# Single and combined changes in a minibinder against an Alteromonas LysR domain

The target was a LysR substrate-binding domain-containing protein from Alteromonas, possibly represented here by a single domain. Its site comprised helical surfaces and adjoining loops, with both charged and hydrophobic side chains.

Target sequence: MCESIGARHTFTEKYPDIKLFISESDALRDIVSEGIDCVLRVGRLADEHLVAKPLCQLEEVTVASPSYLKKAGLPCCIDDLHTHKMIGFYASDQSAPMPLEFCEDNGTIRELSIPRSISVNSAESLVALALQGMGIVQVPRYHIEAHLKEGRLVTLLTHVPPSPSPLTLLYPQNRKYSARVNVFIEWLESII

Starting minibinder, 63 residues: MKKIVPVVVNGVEYELPVDFPEKKDGSEAFAVYDKDGNLWLVLIVYDAEKKEIRVRLYPVDEQ

The predicted pose of the binder on its target:
């Protein structure tokens, strides 16, 4: 789907003059004062002072390790999750942990909270604990591609995936017509 | 890529359908029984770079 996340080092080699920030949290409050040219934002964000340019939708997946599944069994439908556990995740601007989310065939979004073995506030910790067999998690696929390739994590309930996460380019209004930002944007759009 | 993967699980033959995007690595799991009634987790792993499917078998712990 969107390969730009996986090619971040290529960005810096090609456009060394672009000061880029990649945000999965609410770190945007300080970027204007630091002279950052643009931000790649994963997830929803509303800010009236920044130009928001949608780039793509990042696939999210439900996963667990084989070691977890050996103990808990393989869920075949959402209702099977009654006997399962998840790893809790606190997004940066949330006061409560995220529920599991499932997109059903009719377009209905179903949220489910099941017991949480442990809770974390970073995607890196979430993935590390999933690898240890601590429970079911939902993450953007780009975080765990290698683990799928090596069979360390397994996708679950693929007929009812979670909603994709939007990827958005954010930049200040005073950079809207900057030549260097526009060249970068055009390149970014060509590789998505 | 839609594919039927033949798997033998301790005396029982299965044909497991998978549908991996051709350019994305993937792994899917199935729960199946062997001839003795023991439950197994069948992991089907797709390596998109090599275009290769591998199968791993795990006996499921007693419930």
């Amino acid at each position: 789907m969107c390969e730009s996340i996986g090619a971040r080092h290529t960005f810096t080699e090609k456009y060394p003059d672009i000061k880029l920030f990649i945000s999965e949290s609410d770190a945007l409050r300080d970027i204007v004062s630091e002279g950052i040219d643009c931000v790649l934002r994963v997830g929803r964000l509303a800010d009236e002072h920044l130009v928001a340019k949608p780039l793509c939708q990042l696939e999210e997946v439900t996963v667990a390790s084989p070691s977890y599944l050996k103990k808990a069994g393989l869920p075949c439908c959402i209702d099977d999750l009654h006997t399962h556990k998840m790893i809790g995740f606190y997004a940066s601007d949330q006061s409560a942990p995220m529920p599991l989310e499932f997109c059903e065939d009719n377009g209905t979004i179903r949220e489910l909270s099941i017991p949480r073995s442990i809770s974390v506030n970073s995607a890196e910790s979430l993935v590390a604990l999933a690898l240890q067999g601590m429970g079911i998690v939902q993450v953007p696929r780009y975080h765990i591609e290698a683990h799928l390739k090596e069979g360390r994590l397994v996708t679950l309930l693929t007929h009812v995936p979670p909603s994709p996460s939007p990827l958005t380019l954010l930049y200040p209004q005073n950079r809207k017509y900057s030549a260097r930002v526009n060249v970068f944007i055009e390149w970014l759009e060509s590789i998505i | 890529m839609k594919k039927i993967v033949p798997v033998v699980v301790n005396g029982v033959e299965y044909e497991l359908p998978v549908d991996f995007p051709e350019k994305k690595d993937g792994s899917e799991a199935f729960a199946v029984y062997d001839k003795d009634g023991n439950l197994w987790l069948v992991l089907i792993v797709y390596d998109a770079e090599k275009k290769e499917i591998r199968v791993r078998l795990y006996p499921v712990d007693e419930q």

Initially, the binder's strands lay against target P66, L69, L74 and K149 to T155, with flanking loops reaching target R141 and K70. All structures and effects were computed by comparing predicted interfaces, and none was measured. Each mutant was built on and compared with the template, meaning the best design up to that point. Changes always refer to binder residues.

## Mutant 1: G26F

The predicted effect of G26F was stronger binding. In strand 3, glycine had only grazed target L148, while phenylalanine grazed both L148 and T155. The ring may have added a little surface coverage, although such light contacts explained the gain poorly. This mutant became the template.

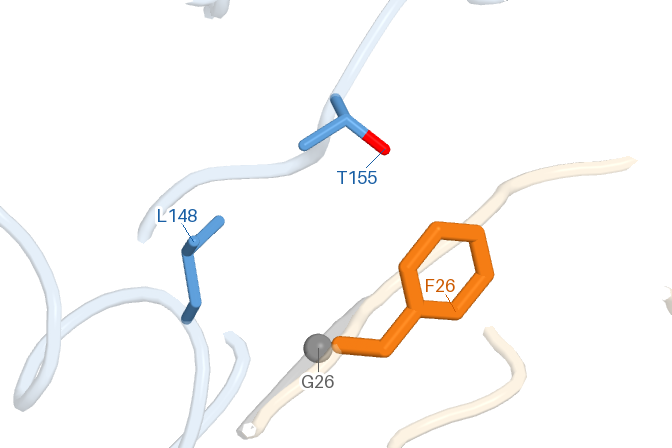
G26F beside target L148 and T155, with the old side chain gray, the new one orange and target residues blue. These views use one predicted model apiece and draw its polar contacts as dashes; the text counts only contacts that most of the models share.

## Mutant 2: F26G, V45M and R56E

Binding-wise, the F26G/V45M/R56E variant was predicted to be impaired. Position 26 lost its ring, and M45 in strand 4 extended valine's contact with target G151 to K149 and E150. In strand 5, R56 had hydrogen-bonded to the target's E150 backbone, whereas glutamate, which cannot donate that bond, made no stable contact. The salt bridge from binder E49 to target K149 also disappeared. The individual contributions were unresolved, and the template was kept.

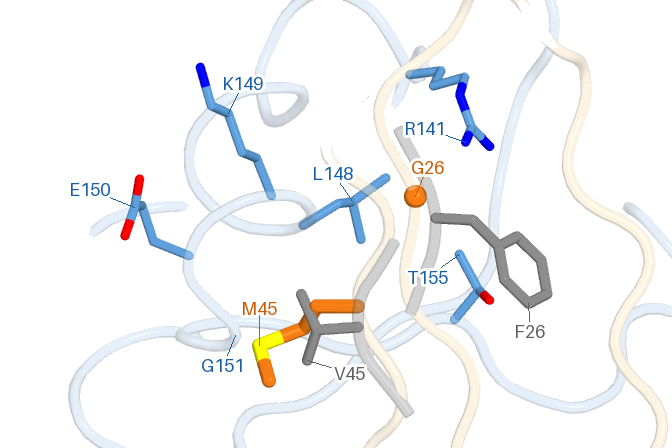
V45M and F26G with target R141, L148 to G151 and T155.

## Mutant 3: K24D

The K24D variant showed much poorer predicted binding. The loop lysine had formed a salt bridge with target E59 and rested against R141, despite their shared positive charge. The mutant could not be placed reliably on the target. A short, acidic side chain presumably forfeited the bridge and suited the nearby glutamates badly.

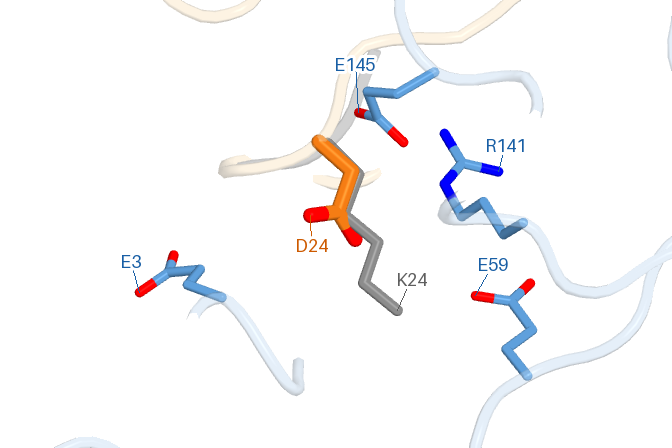
K24D with target E3, E59, R141 and E145.

## Mutant 4: A29E

Carrying A29E, the binder was expected to interact far more weakly than the template. A29, in strand 3, had sat against target L74, and no dependable binding mode emerged with glutamate. A larger, charged group probably fitted poorly where a methyl group had met a hydrophobic surface.

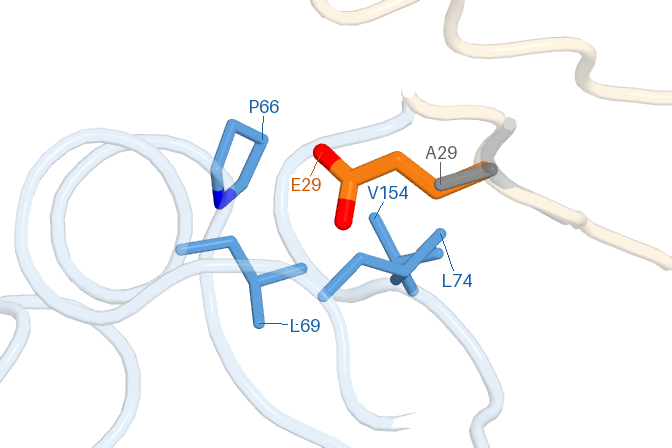
A29E laid onto the earlier design's pose, with target P66, L69, L74 and V154.

## Mutant 5: E28Q

Under E28Q, predicted affinity for the target fell sharply. Glutamate and glutamine at this strand 3 position both merely brushed target V154 and T155. The change removed a negative charge while preserving size, but the contacts did not account for the loss.

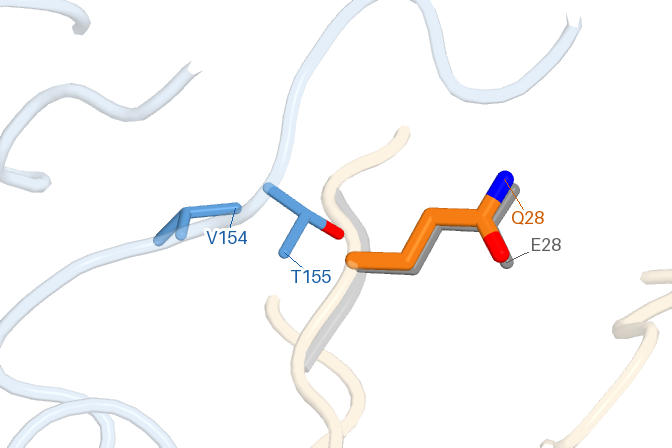
E28Q with target V154 and T155.

## Mutant 6: F26S, V60D and D61Q

The computed effect of F26S, V60D and D61Q together was much weaker binding. S26 remained peripheral, near target R141 and L148. In the C-terminal loop, D60 lost valine's packing against target K70, while Q61 still touched K70 but lacked the backbone-to-backbone hydrogen bond made by D61. Binder V45 also lost contact with target G151. A loosened loop may have contributed, though no single change could be blamed.

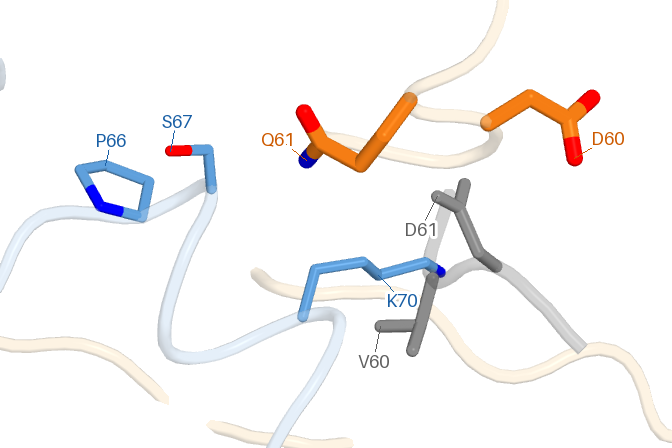
D61Q and V60D, with the old binder laid onto the new pose, near target P66, S67 and K70.

## Mutant 7: V45M

Binding-wise, the V45M variant was modelled as improved. Valine had reached only target G151, whereas the longer, flexible methionine also covered E150, probably filling the space more fully. Binder S27 gained packing against target L148 and binder Q63 a hydrogen bond to the target's K71 backbone, although the bridge from binder E49 to target K149 was lost.

This mutant became the template. In hindsight, the decline in mutant 2 more likely arose from its other changes or from their combination.

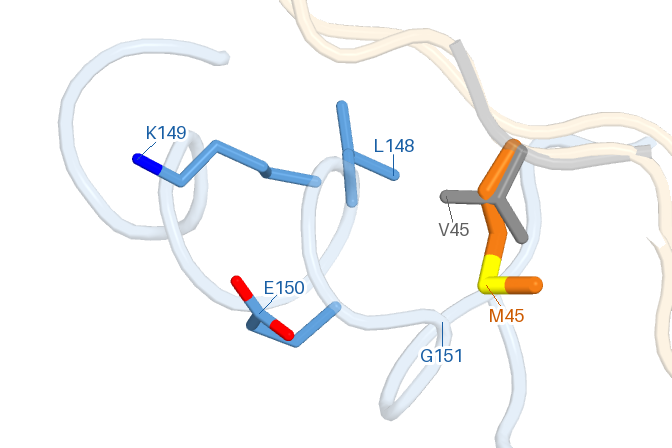
V45M with target L148, K149, E150 and G151.

## Mutant 8: D25N

The D25N variant showed essentially unchanged predicted binding. Both loop residues hydrogen-bonded to target R141 through their backbone and lay against K149. Asparagine removed a like-charge pairing with target E145, and binder K24 gained a salt bridge to target E3, but binder S27 lost its packing against target L148. The negative charge thus appeared dispensable, and the template retained D25.

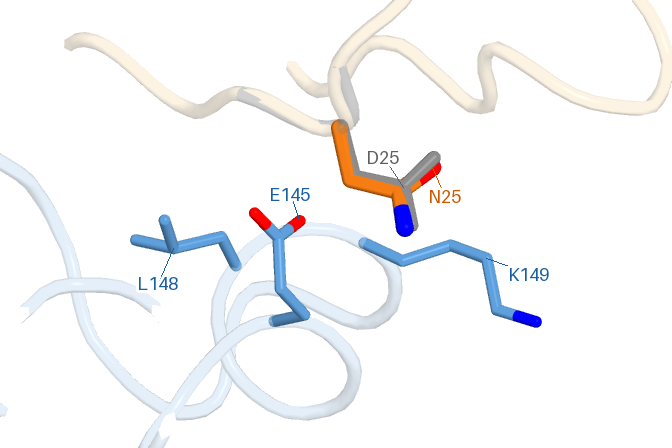
D25N with target E145, L148 and K149.

## Mutant 9: M45Y

Carrying M45Y, the binder formed a much weaker modelled interaction than the template. Methionine had lain across target E150 and G151, but tyrosine left the binding arrangement uncertain. Since both valine and methionine were accommodated, the rigid aromatic ring was plausibly too bulky for this close approach to the target backbone.

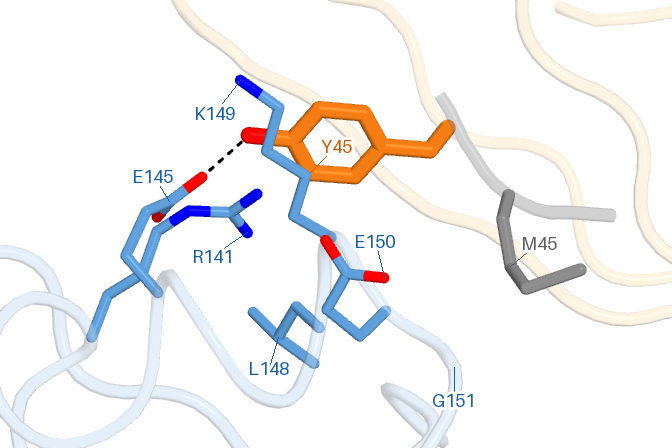
M45Y with target R141, E145 and L148 to G151.

## Mutant 10: D25T

Under D25T, computed affinity went down. Threonine kept the backbone hydrogen bond to target R141 and the contact with K149, and added packing against L148. However, binder S27 lost its backbone pairing with target T155. As asparagine had been tolerated, threonine's branched shape was a likelier cause than the missing charge, perhaps by shifting the adjoining strand.

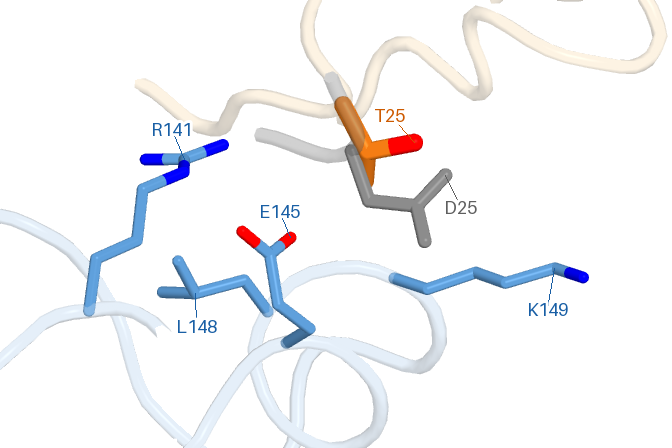
D25T with target R141, E145, L148 and K149.

## Mutant 11: V60A

The expected effect of V60A was binding that was neither stronger nor weaker. In this template, valine only skimmed target L69 and K70, and alanine still skimmed K70. Binder F26 picked up a contact with target T158. Shortening so marginal a side chain apparently cost little, and V60 was kept.

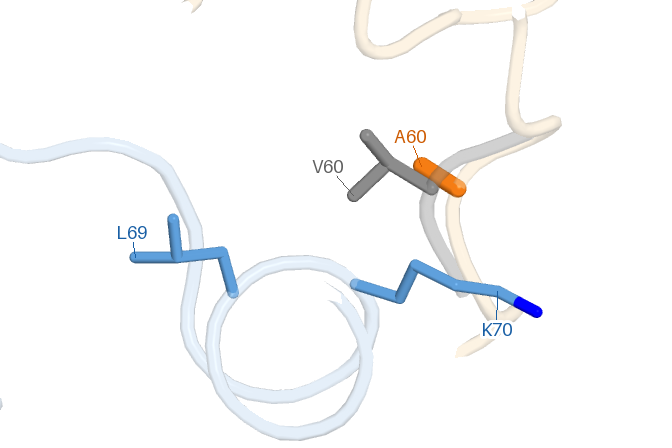
V60A with target L69 and K70.

## Mutant 12: D47M

Binding-wise, the D47M variant was predicted to be severely impaired. D47, in strand 4, had lain against target K149, with a salt bridge in the starting design. The methionine mutant yielded no trustworthy placement. Losing an acidic partner for that lysine may have mattered, as may the added hydrophobic length.

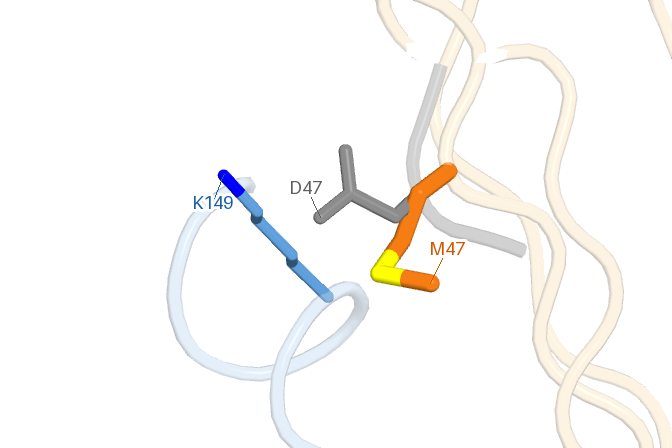
D47M with target K149.

## Mutant 13: K24H, F26G and F30H

The K24H/F26G/F30H variant showed better predicted binding. H24 gave up lysine's salt bridge to target E59, but packed against E3, R141 and E145 and hydrogen-bonded to E145. Histidine, which is largely neutral and can donate a hydrogen bond, plausibly suited these mixed charges. G26 made only light contacts, and H30 in strand 3 grazed target L74 as phenylalanine had.

Nearby, binder P21 came to rest against target R141, and binder D25 gained packing and a backbone hydrogen bond with target E145. The bond from binder Q63 to target K71 was lost. The new contacts clustered around the loop containing H24, but no change was isolated. All three entered the template, showing that the earlier F26 was not essential in this combination.

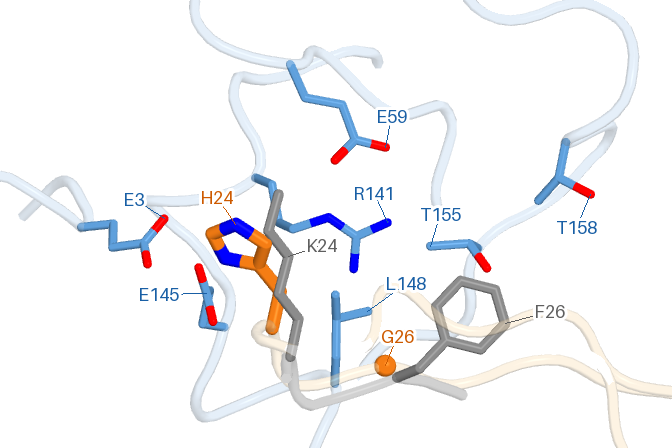
K24H and F26G with target E3, E59, R141, E145, L148, T155 and T158.

## Mutant 14: R54W

Carrying R54W, the binder was expected to interact more weakly than the template. R54, in strand 5, had supplied a hydrogen bond to the target's K149 backbone and a salt bridge to E150. Tryptophan made no lasting contact, probably lacking the reach and charge for this polar patch. A restored bond from binder Q63 to the target's K71 backbone did not compensate.

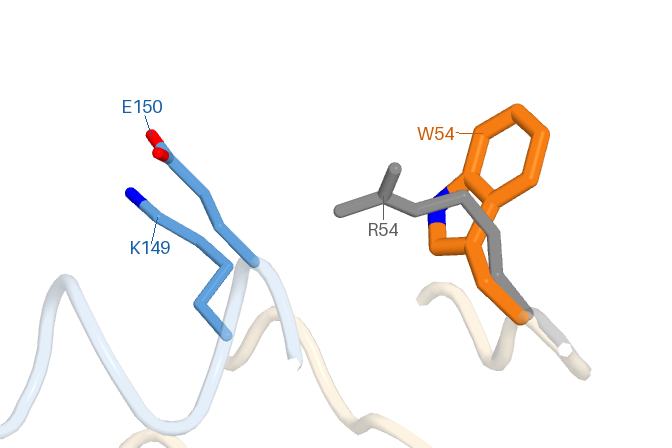
R54W with target K149 and E150.

## Mutant 15: V60A

Under V60A, now made in the updated template, predicted affinity held steady. Both side chains only brushed target K70, and the loss of packing between binder L41 and target L69 had no evident cost. This agreed with mutant 11, and V60 again stayed.

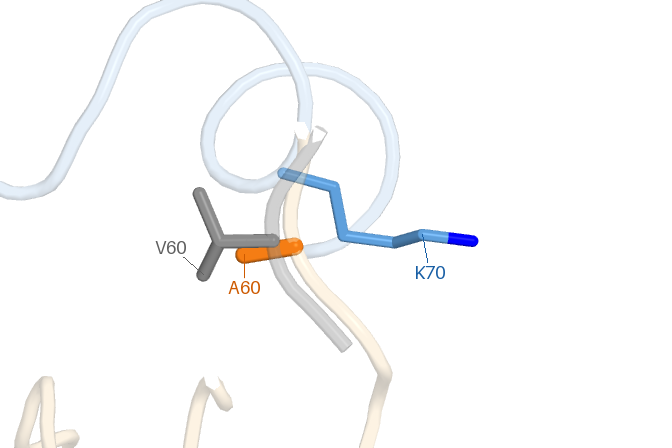
V60A with target K70.

## Mutant 16: M45K

The predicted effect of M45K was far weaker binding. Methionine had covered target K149, E150 and G151, whereas the lysine mutant had no well-defined position on the target. The two side chains are similar in length, which suggested that a partly buried positive charge beside target K149 was the difficulty.

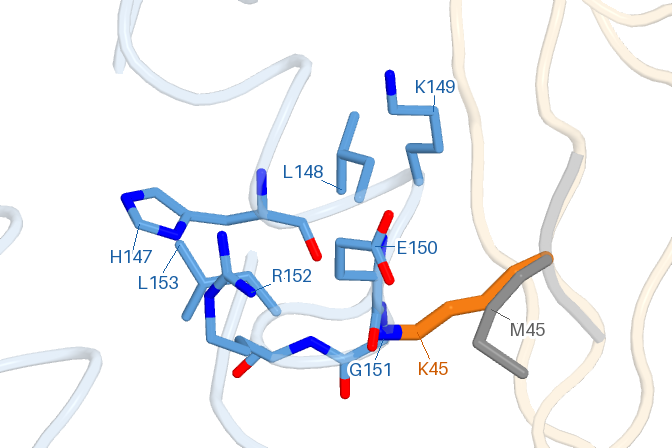
M45K laid onto the earlier design's pose, with target H147 to L153.

## Mutant 17: S27I

Binding-wise, the S27I variant was computed to be greatly impaired. S27, in strand 3, had packed against target L148, hydrogen-bonded to the L153 backbone and formed backbone hydrogen bonds with T155. No reliable complex was obtained with isoleucine. It lacks the hydroxyl, and its branched bulk probably kept the two backbones apart.

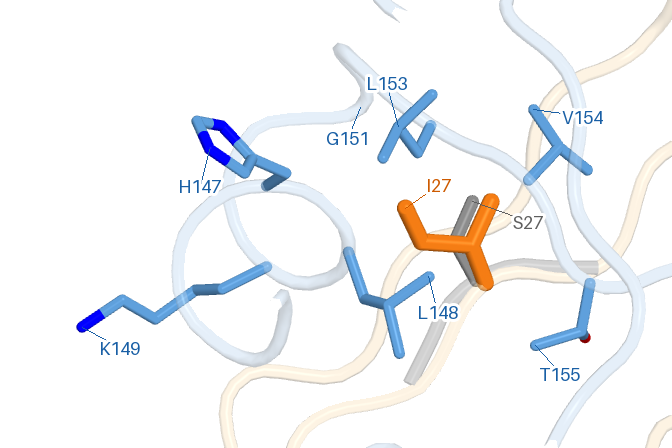
S27I laid onto the earlier design's pose, with target H147, L148, K149, G151 and L153 to T155.

## Mutant 18: G26I, P59Y and V60Y

The G26I/P59Y/V60Y variant showed far poorer predicted binding and could not be positioned with confidence. G26 had lightly touched target R141, L148 and K149, while P59, in strand 5, and V60 had grazed K70. All three changes added bulk, but the earlier acceptance of F26 argued against size alone at that position. The sparse contacts left the cause unresolved.

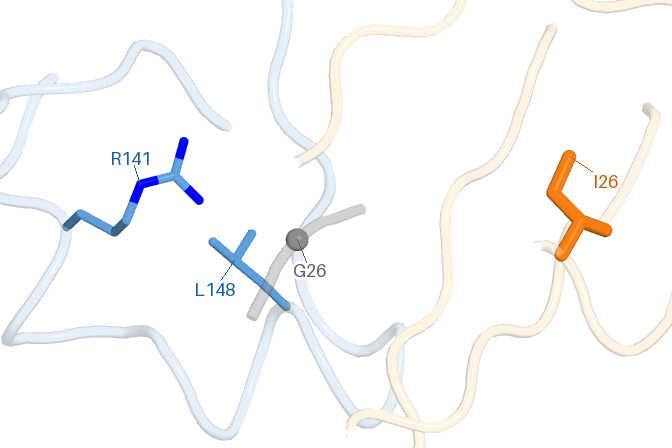
G26I laid onto the earlier design's pose, with target R141 and L148.

## Final design and target preferences

The best design was mutant 13, which differed from the start by K24H, F30H and V45M. It had a confidently modelled interface and was predicted to bind far better than the starting design.

Final sequence: MKKIVPVVVNGVEYELPVDFPEKHDGSEAHAVYDKDGNLWLVLIMYDAEKKEIRVRLYPVDEQ

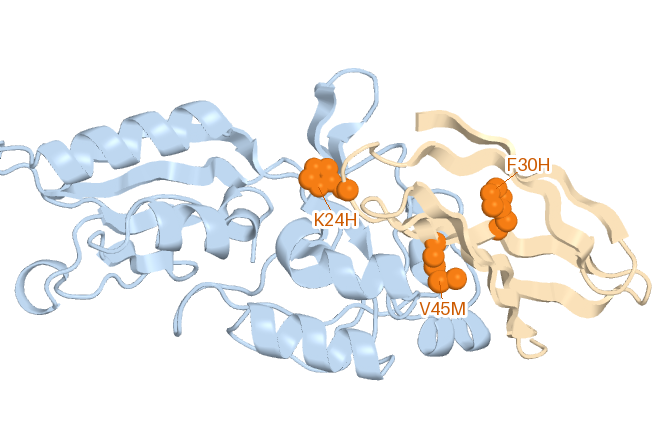
The final complex, with the target pale blue, the binder pale orange and side chains that differ from the start as orange spheres.

The predictions favored a small hydrogen-bonding residue, binder S27, against target L153 and T155, and a flexible, uncharged one, binder M45, over target K149 to G151. The hydrophobic patch of target P66, L69, L74 and V154 was met by binder A29, A31, L41, L43 and Y58, of which only A29 was varied.

Around this core, the models favored binder D47 beside target K149 and R54 at target E150. Binder R56 and D61 bonded to the target backbone at E150 and K70, but were changed only in combinations. Near target R141 and E145, the best design had binder H24, with aspartate or asparagine acceptable at position 25. Binder position 60 accepted valine or alanine.

The predictions disfavored acidic residues at binder positions 24 and 29, threonine at 25, isoleucine at 27, tyrosine or lysine at 45, and hydrophobic replacements for D47 or R54. They also favored retaining binder E28, although its contacts did not reveal why.